Interviewer: The target is the bacterial motility quorum-sensing regulator MqsR: MDEIKTVVARLGKMAFTQTALFNSLAMGLSADEAVGVILTLSRGMFYKSMTTHADHTLWQDVYHAPCRNGLTAYVKMTLRNGAVIIQFKEK

The starting minibinder is: DEDDMTVEEKEELHERNARKIIAIVRRDAAAVRSKAQARRFVAKAESFVEITEMFAANEKSPVSKRIKEDLTVFLKQQIKDIKKKYLGQ

Designer: All structures and outcomes discussed here are computed predictions that no measurement has verified.

Interviewer: Does the I21W variant show enhanced predicted affinity over the starting design?

Designer: No, it is predicted to be greatly diminished. Ile21, on the binder's first helix, rests against the target's Phe22, Leu25 and Ala26. With tryptophan, no reliable binding arrangement emerges, probably because the large ring cannot fit this hydrophobic patch.

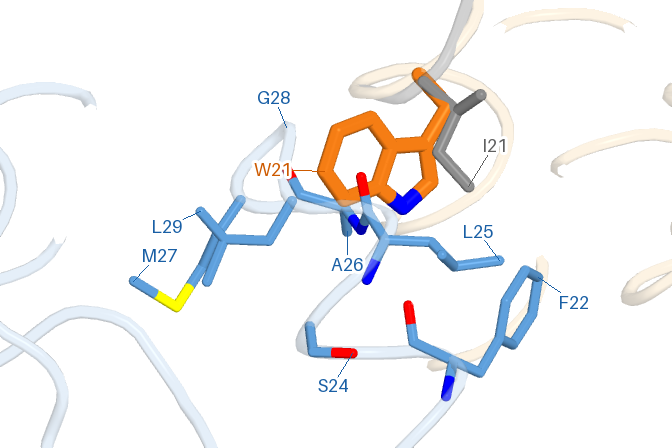
I21W overlaid on the earlier pose, with the old side chain gray, the new one orange and target residues, including Phe22, Leu25 and Ala26, blue. Each close-up shows one of several predicted models, with close polar atoms joined by dashes; the description keeps to bonds found in a majority of the models.

Interviewer: What is your best estimate of whether E2M+K44N+I51F strengthens, weakens or preserves binding?

Designer: It weakens it sharply, by this estimate. Originally, the binder's loop residue Glu2 hydrogen-bonds to target Thr17. On its second helix, Lys44 bonds to the backbone of target Gly28, and Ile51 touches target Leu25. The variant cannot be placed with confidence, and no single substitution can be blamed.

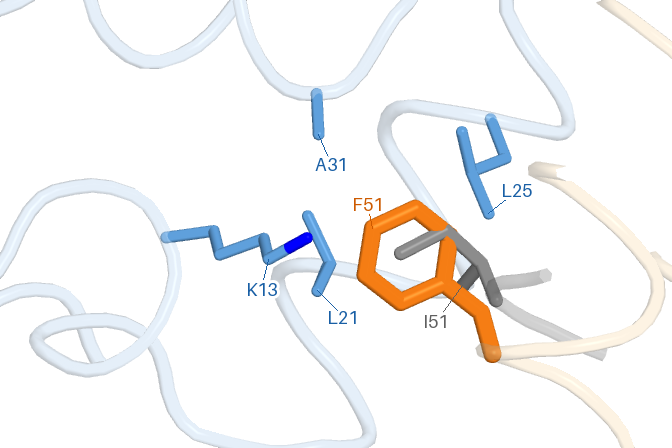
I51F with target Lys13, Leu21, Leu25 and Ala31.

Interviewer: What verdict would you give A18S?

Designer: Unfavourable; predicted binding goes down. Ala18, on the binder's first helix, only grazes target Phe22, and serine makes no lasting contact. The binder shifts, gaining contacts with target Met14, Gln18 and Thr19 but losing others, including its His14 against target Phe22. A hydroxyl may be unwelcome so near that ring.

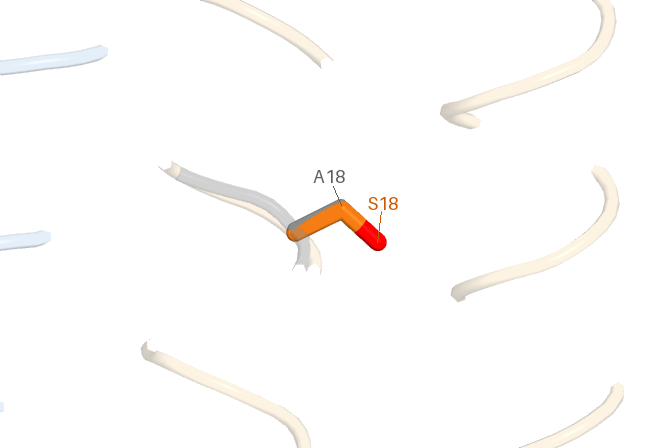
A18S, with the old binder overlaid on the new pose and no target residue close enough to draw.

Interviewer: Does E2Q+F48Y+L71V enhance predicted affinity over the incumbent, still the starting design?

Designer: No, it is predicted to be comparable, so the incumbent stays. The binder's Gln2 bonds to the backbone of target Ile86 in place of Thr17. Its Tyr48, on the second helix, keeps target Leu25 and trades packing against Leu29 for a hydrogen bond to that backbone. Its shorter Val71, on the third helix, loses target Phe22. Gains and losses may cancel.

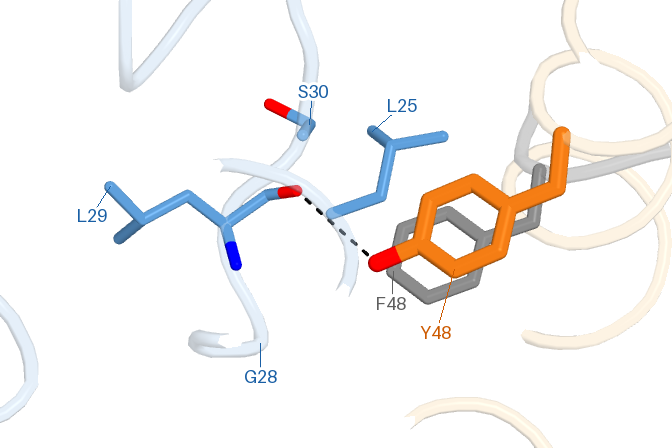
F48Y with target Leu25, Gly28, Leu29 and Ser30.

Interviewer: Would you expect E2R+K44N+I51Q to strengthen, weaken or preserve binding?

Designer: I expect it to weaken greatly. It reverses the charge at binder position 2 and makes a neighbour of target Leu25 polar, and no dependable pose results. Asparagine at binder position 44 may be too short to reach target Gly28, but these combinations do not isolate that effect.

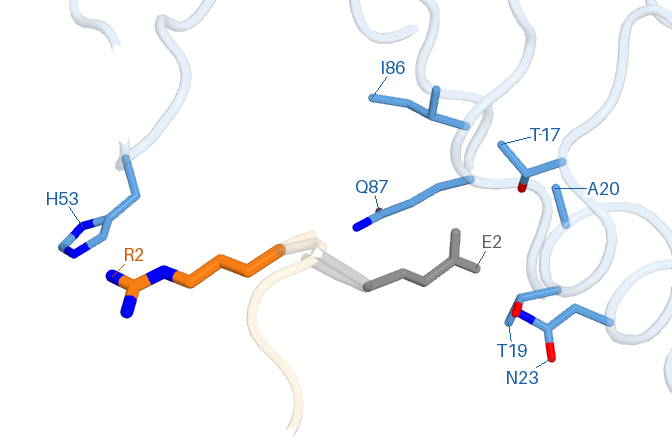
E2R overlaid on the earlier pose, near target Thr17, Thr19 and Ile86.

Interviewer: What is your verdict on I21N?

Designer: Strongly unfavourable; predicted binding falls steeply. The binder's placement becomes uncertain. Asparagine is close to isoleucine in size, but its amide would probably give up water without finding good partners against target Phe22, Leu25 and Ala26.

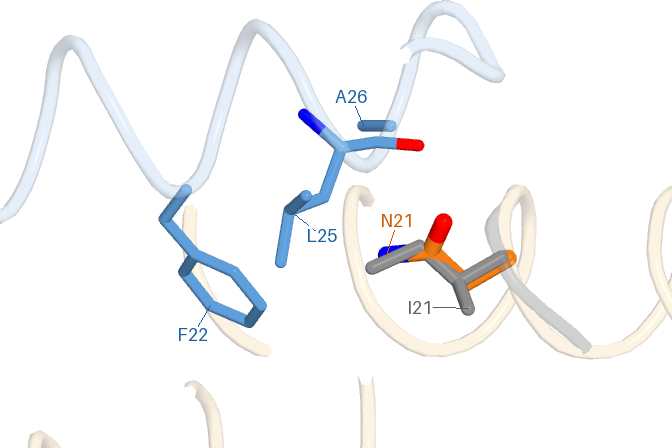
I21N overlaid on the earlier pose, with target Phe22, Leu25 and Ala26.

Interviewer: Does L13F+F55N+E59R show enhanced modelled affinity?

Designer: No, modelled affinity is comparable, and the incumbent stays. Phe55, on the binder's second helix, lies against target Gln18, Leu21 and Phe22. Asparagine loses Leu21 but bonds to the Gln18 backbone, which may compensate. The binder's Phe13 meets target Asn23 as its Asn17 stops packing there, and its Arg59 merely brushes target Thr19.

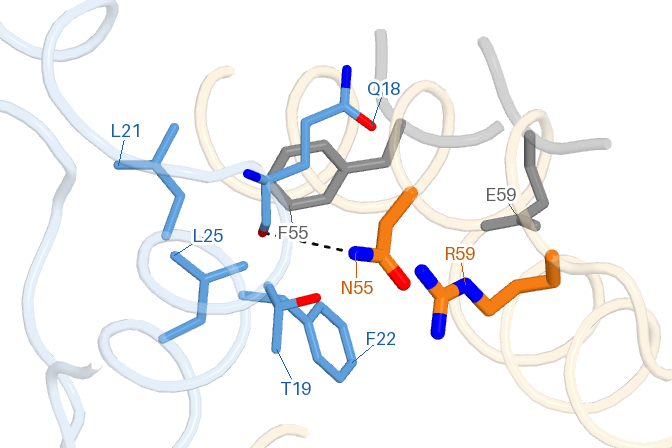
F55N+E59R with target Gln18, Thr19, Leu21 and Phe22.

Interviewer: What is your estimate for E2H+F55N+K68W?

Designer: It weakens binding, by this estimate. The binder's Glu2 and Phe55 are replaced along with its third-helix Lys68, which leans on target Phe22, and the pose becomes unreliable. F55N was tolerated in different company, so crowding by tryptophan or the change to histidine may matter more.

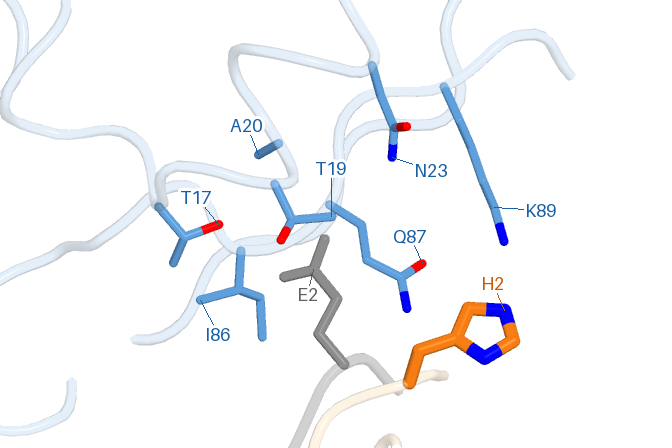
E2H overlaid on the earlier pose, near target Thr17, Thr19 and Gln87.

Interviewer: How would you judge I21E?

Designer: Very unfavourable; predicted binding drops a long way. No convincing complex forms. Burying a negative charge where isoleucine meets target Phe22, Leu25 and Ala26 is likely to be costly.

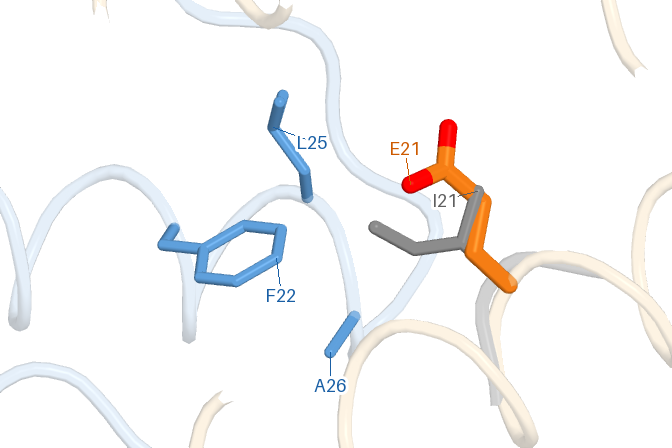
I21E overlaid on the earlier pose, with target Phe22, Leu25 and Ala26.

Interviewer: Does K20I enhance predicted affinity over the incumbent?

Designer: No, it is predicted to be much diminished. Lys20, on the binder's first helix, lies against target Ala26, and with isoleucine there is no trustworthy pose. That modest contact does not explain so large a loss.

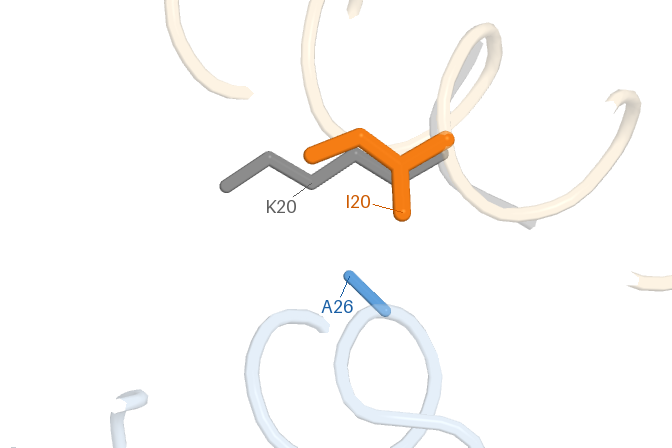
K20I overlaid on the earlier pose, beside target Ala26.

Interviewer: By your estimate, does I21L strengthen, weaken or preserve binding?

Designer: It weakens it, by this estimate, though less than the earlier substitutions there. Leucine matches isoleucine in size and greasiness, yet the pose is still uncertain. The patch of target Phe22, Leu25 and Ala26 seems sensitive to where the side chain branches.

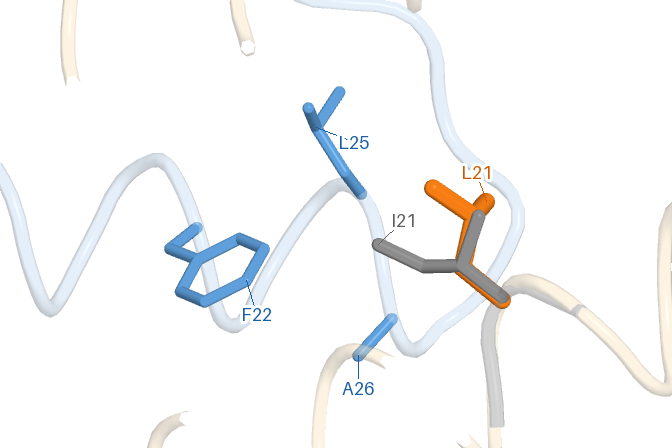
I21L overlaid on the earlier pose, with target Phe22, Leu25 and Ala26.

Interviewer: What verdict would you give I51T+T52L+E59I?

Designer: Highly favourable; predicted binding goes up greatly, and this becomes the incumbent. On the binder's second helix, Thr52 had no stable contact, whereas Leu52 reaches target Phe22 and Leu25. The binder's Thr51 touches target Leu21 as well as Leu25, while its loop residue Ile59 only skims target Gln18. Its Phe48 also gains target Gly28 and Ser30. Fuller cover of the hydrophobic patch is a plausible reason, but the substitutions share the credit.

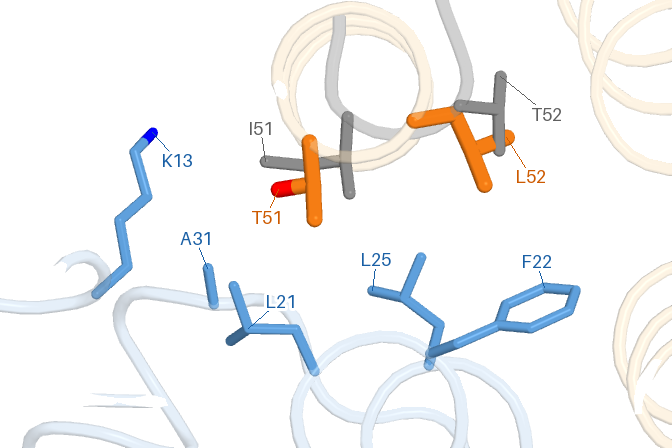
I51T+T52L with target Lys13, Leu21, Phe22 and Leu25.

Interviewer: Does I21S enhance predicted affinity over this new incumbent?

Designer: No, computed affinity is greatly diminished. Serine scarcely reaches target Phe22, Leu25 and Ala26. The binder's Lys20 also loses target Ala26, and its Phe48 loses target Gly28 and Leu29, suggesting that isoleucine helps seat its neighbours.

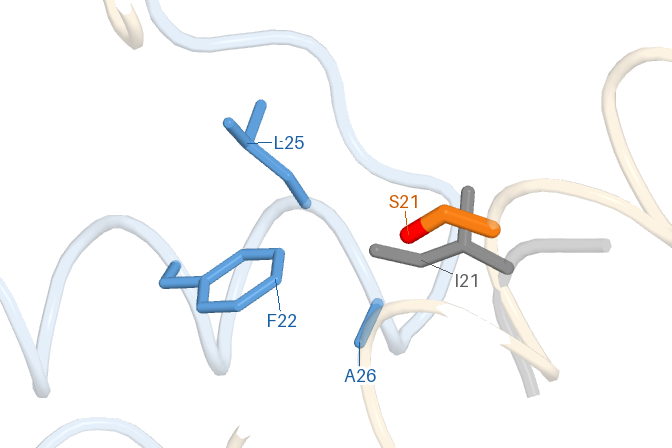
I21S with target Phe22, Leu25 and Ala26.

Interviewer: Could you estimate whether F55L strengthens, weakens or preserves binding?

Designer: It strengthens it, by this estimate, and is carried forward. The incumbent's Phe55 touches target Gln18 and Leu21; leucine touches Gln18 and Phe22. The backbone of binder Asn58 gains a hydrogen bond to target Gln18, although binder Glu50 loses its salt bridge to target Lys13. The smaller nonpolar side chain may let this end of the helix settle better.

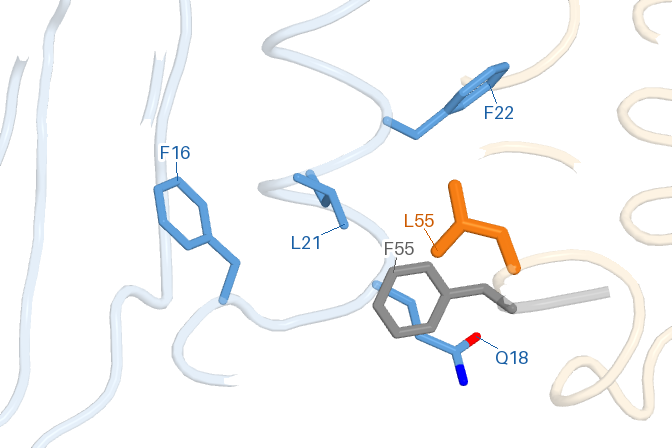
F55L with target Phe16, Gln18, Leu21 and Phe22.

Interviewer: What is your verdict on N17W?

Designer: Unfavourable; predicted binding goes down. Asn17, on the binder's first helix, touches target Phe22 and Ala26 and hydrogen-bonds to Asn23. Tryptophan keeps all that and adds packing against target Thr19 and Asn23, but binder Lys20 loses target Ala26. The contacts do not clearly explain the drop; the bulk may strain the fit.

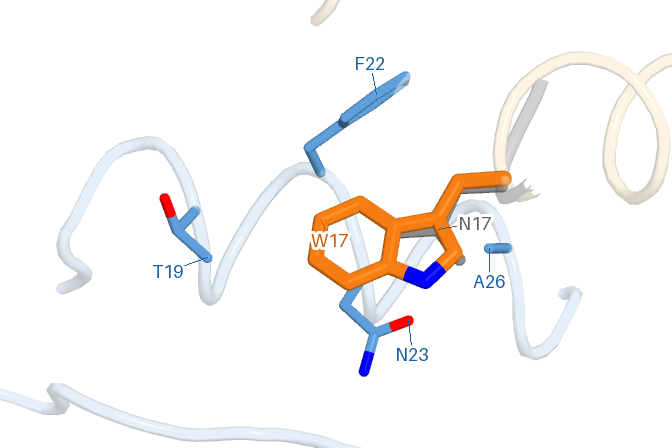
N17W with target Thr19, Phe22, Asn23 and Ala26.

Interviewer: Does the N17L variant show enhanced predicted affinity?

Designer: Yes, it is predicted to be enhanced, and this becomes the incumbent. Leucine gives up the hydrogen bond and nestles against target Phe22, Asn23 and Ala26. A medium-sized nonpolar side chain probably gains more here than a bond for which water competes.

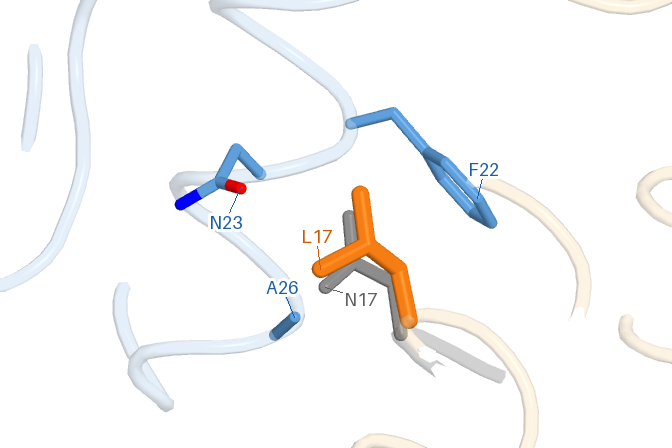
N17L with target Phe22, Asn23 and Ala26.

Interviewer: Would you expect E2G to strengthen, weaken or preserve binding?

Designer: It preserves it, by this estimate, and the incumbent stays. The binder's Glu2 now touches and hydrogen-bonds to target Thr19. Glycine loses both interactions, while binder Asp1 gains packing against target Gln87. This end of the chain seems adaptable.

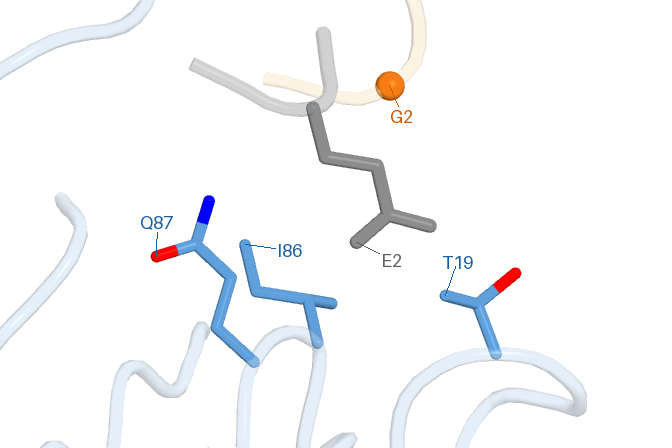
E2G with target Thr19, Ile86 and Gln87.

Interviewer: What verdict would you give L17V+S47H+I67L?

Designer: Unfavourable; predicted binding goes down. The binder's Val17 keeps target Phe22 and Asn23 but loses Ala26. Before and after, binder positions 47 and 67 only graze the target, near its Ser30 and Phe22 respectively. Valine's shorter reach is a plausible cause, though it is not isolated.

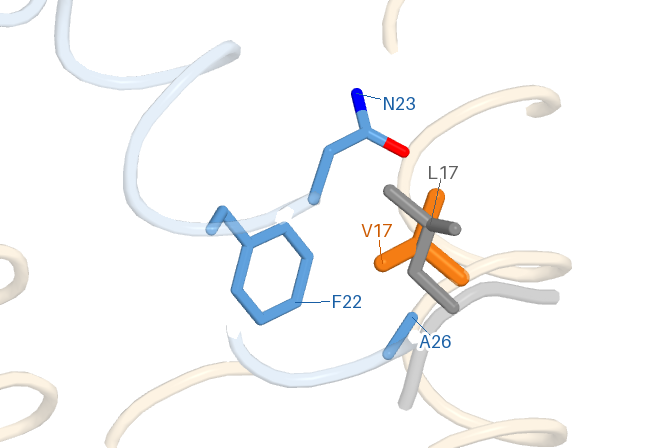
L17V with target Phe22, Asn23 and Ala26.

Interviewer: Which design is best overall?

Designer: The one carrying N17L+I51T+T52L+F55L+E59I, which has a confidently modelled interface and is predicted to bind far better than the start: DEDDMTVEEKEELHERLARKIIAIVRRDAAAVRSKAQARRFVAKAESFVETLEMLAANIKSPVSKRIKEDLTVFLKQQIKDIKKKYLGQ

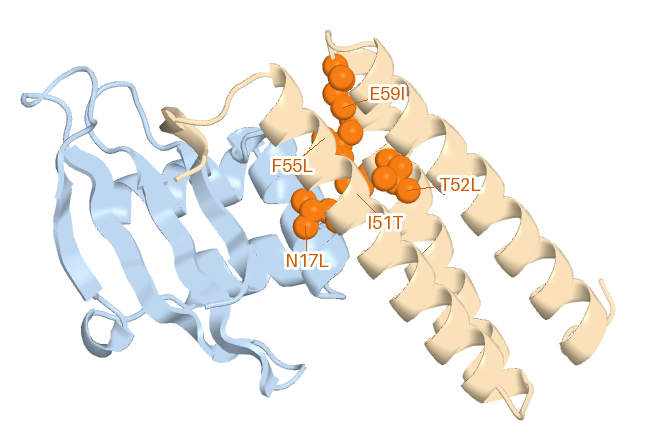
The whole final complex, with the target pale blue, the binder pale orange and side chains that differ from the start as orange spheres.

Interviewer: What does this target want from a binder?

Designer: The predictions favour snug, medium-sized nonpolar side chains around target Phe22, Leu25 and Ala26. On the binder's first helix, that means isoleucine at 21, which outperforms every replacement tried, and leucine at 17. On its second helix, they favour leucine at 55, plus Thr51 and Leu52, whose benefit is seen only together with Ile59. The binder's Phe48 covers target Leu25 and the following loop, while its Lys68 and Leu71 flank target Phe22.

Polar contacts complete the modelled interface. Binder Lys44 engages the target's Gly28 backbone and Glu33, and the backbone of binder Asn58 bonds to target Gln18. Binder Glu2 appears dispensable.

The predictions argue against bulky, polar, charged or differently branched residues at binder position 21, and against tryptophan at 17, serine at 18 and isoleucine at 20. K44N, K68W and L17V deserve caution, though they appear only in combinations. Against this target, a well-fitting side chain seems to count for more than one that simply touches more residues.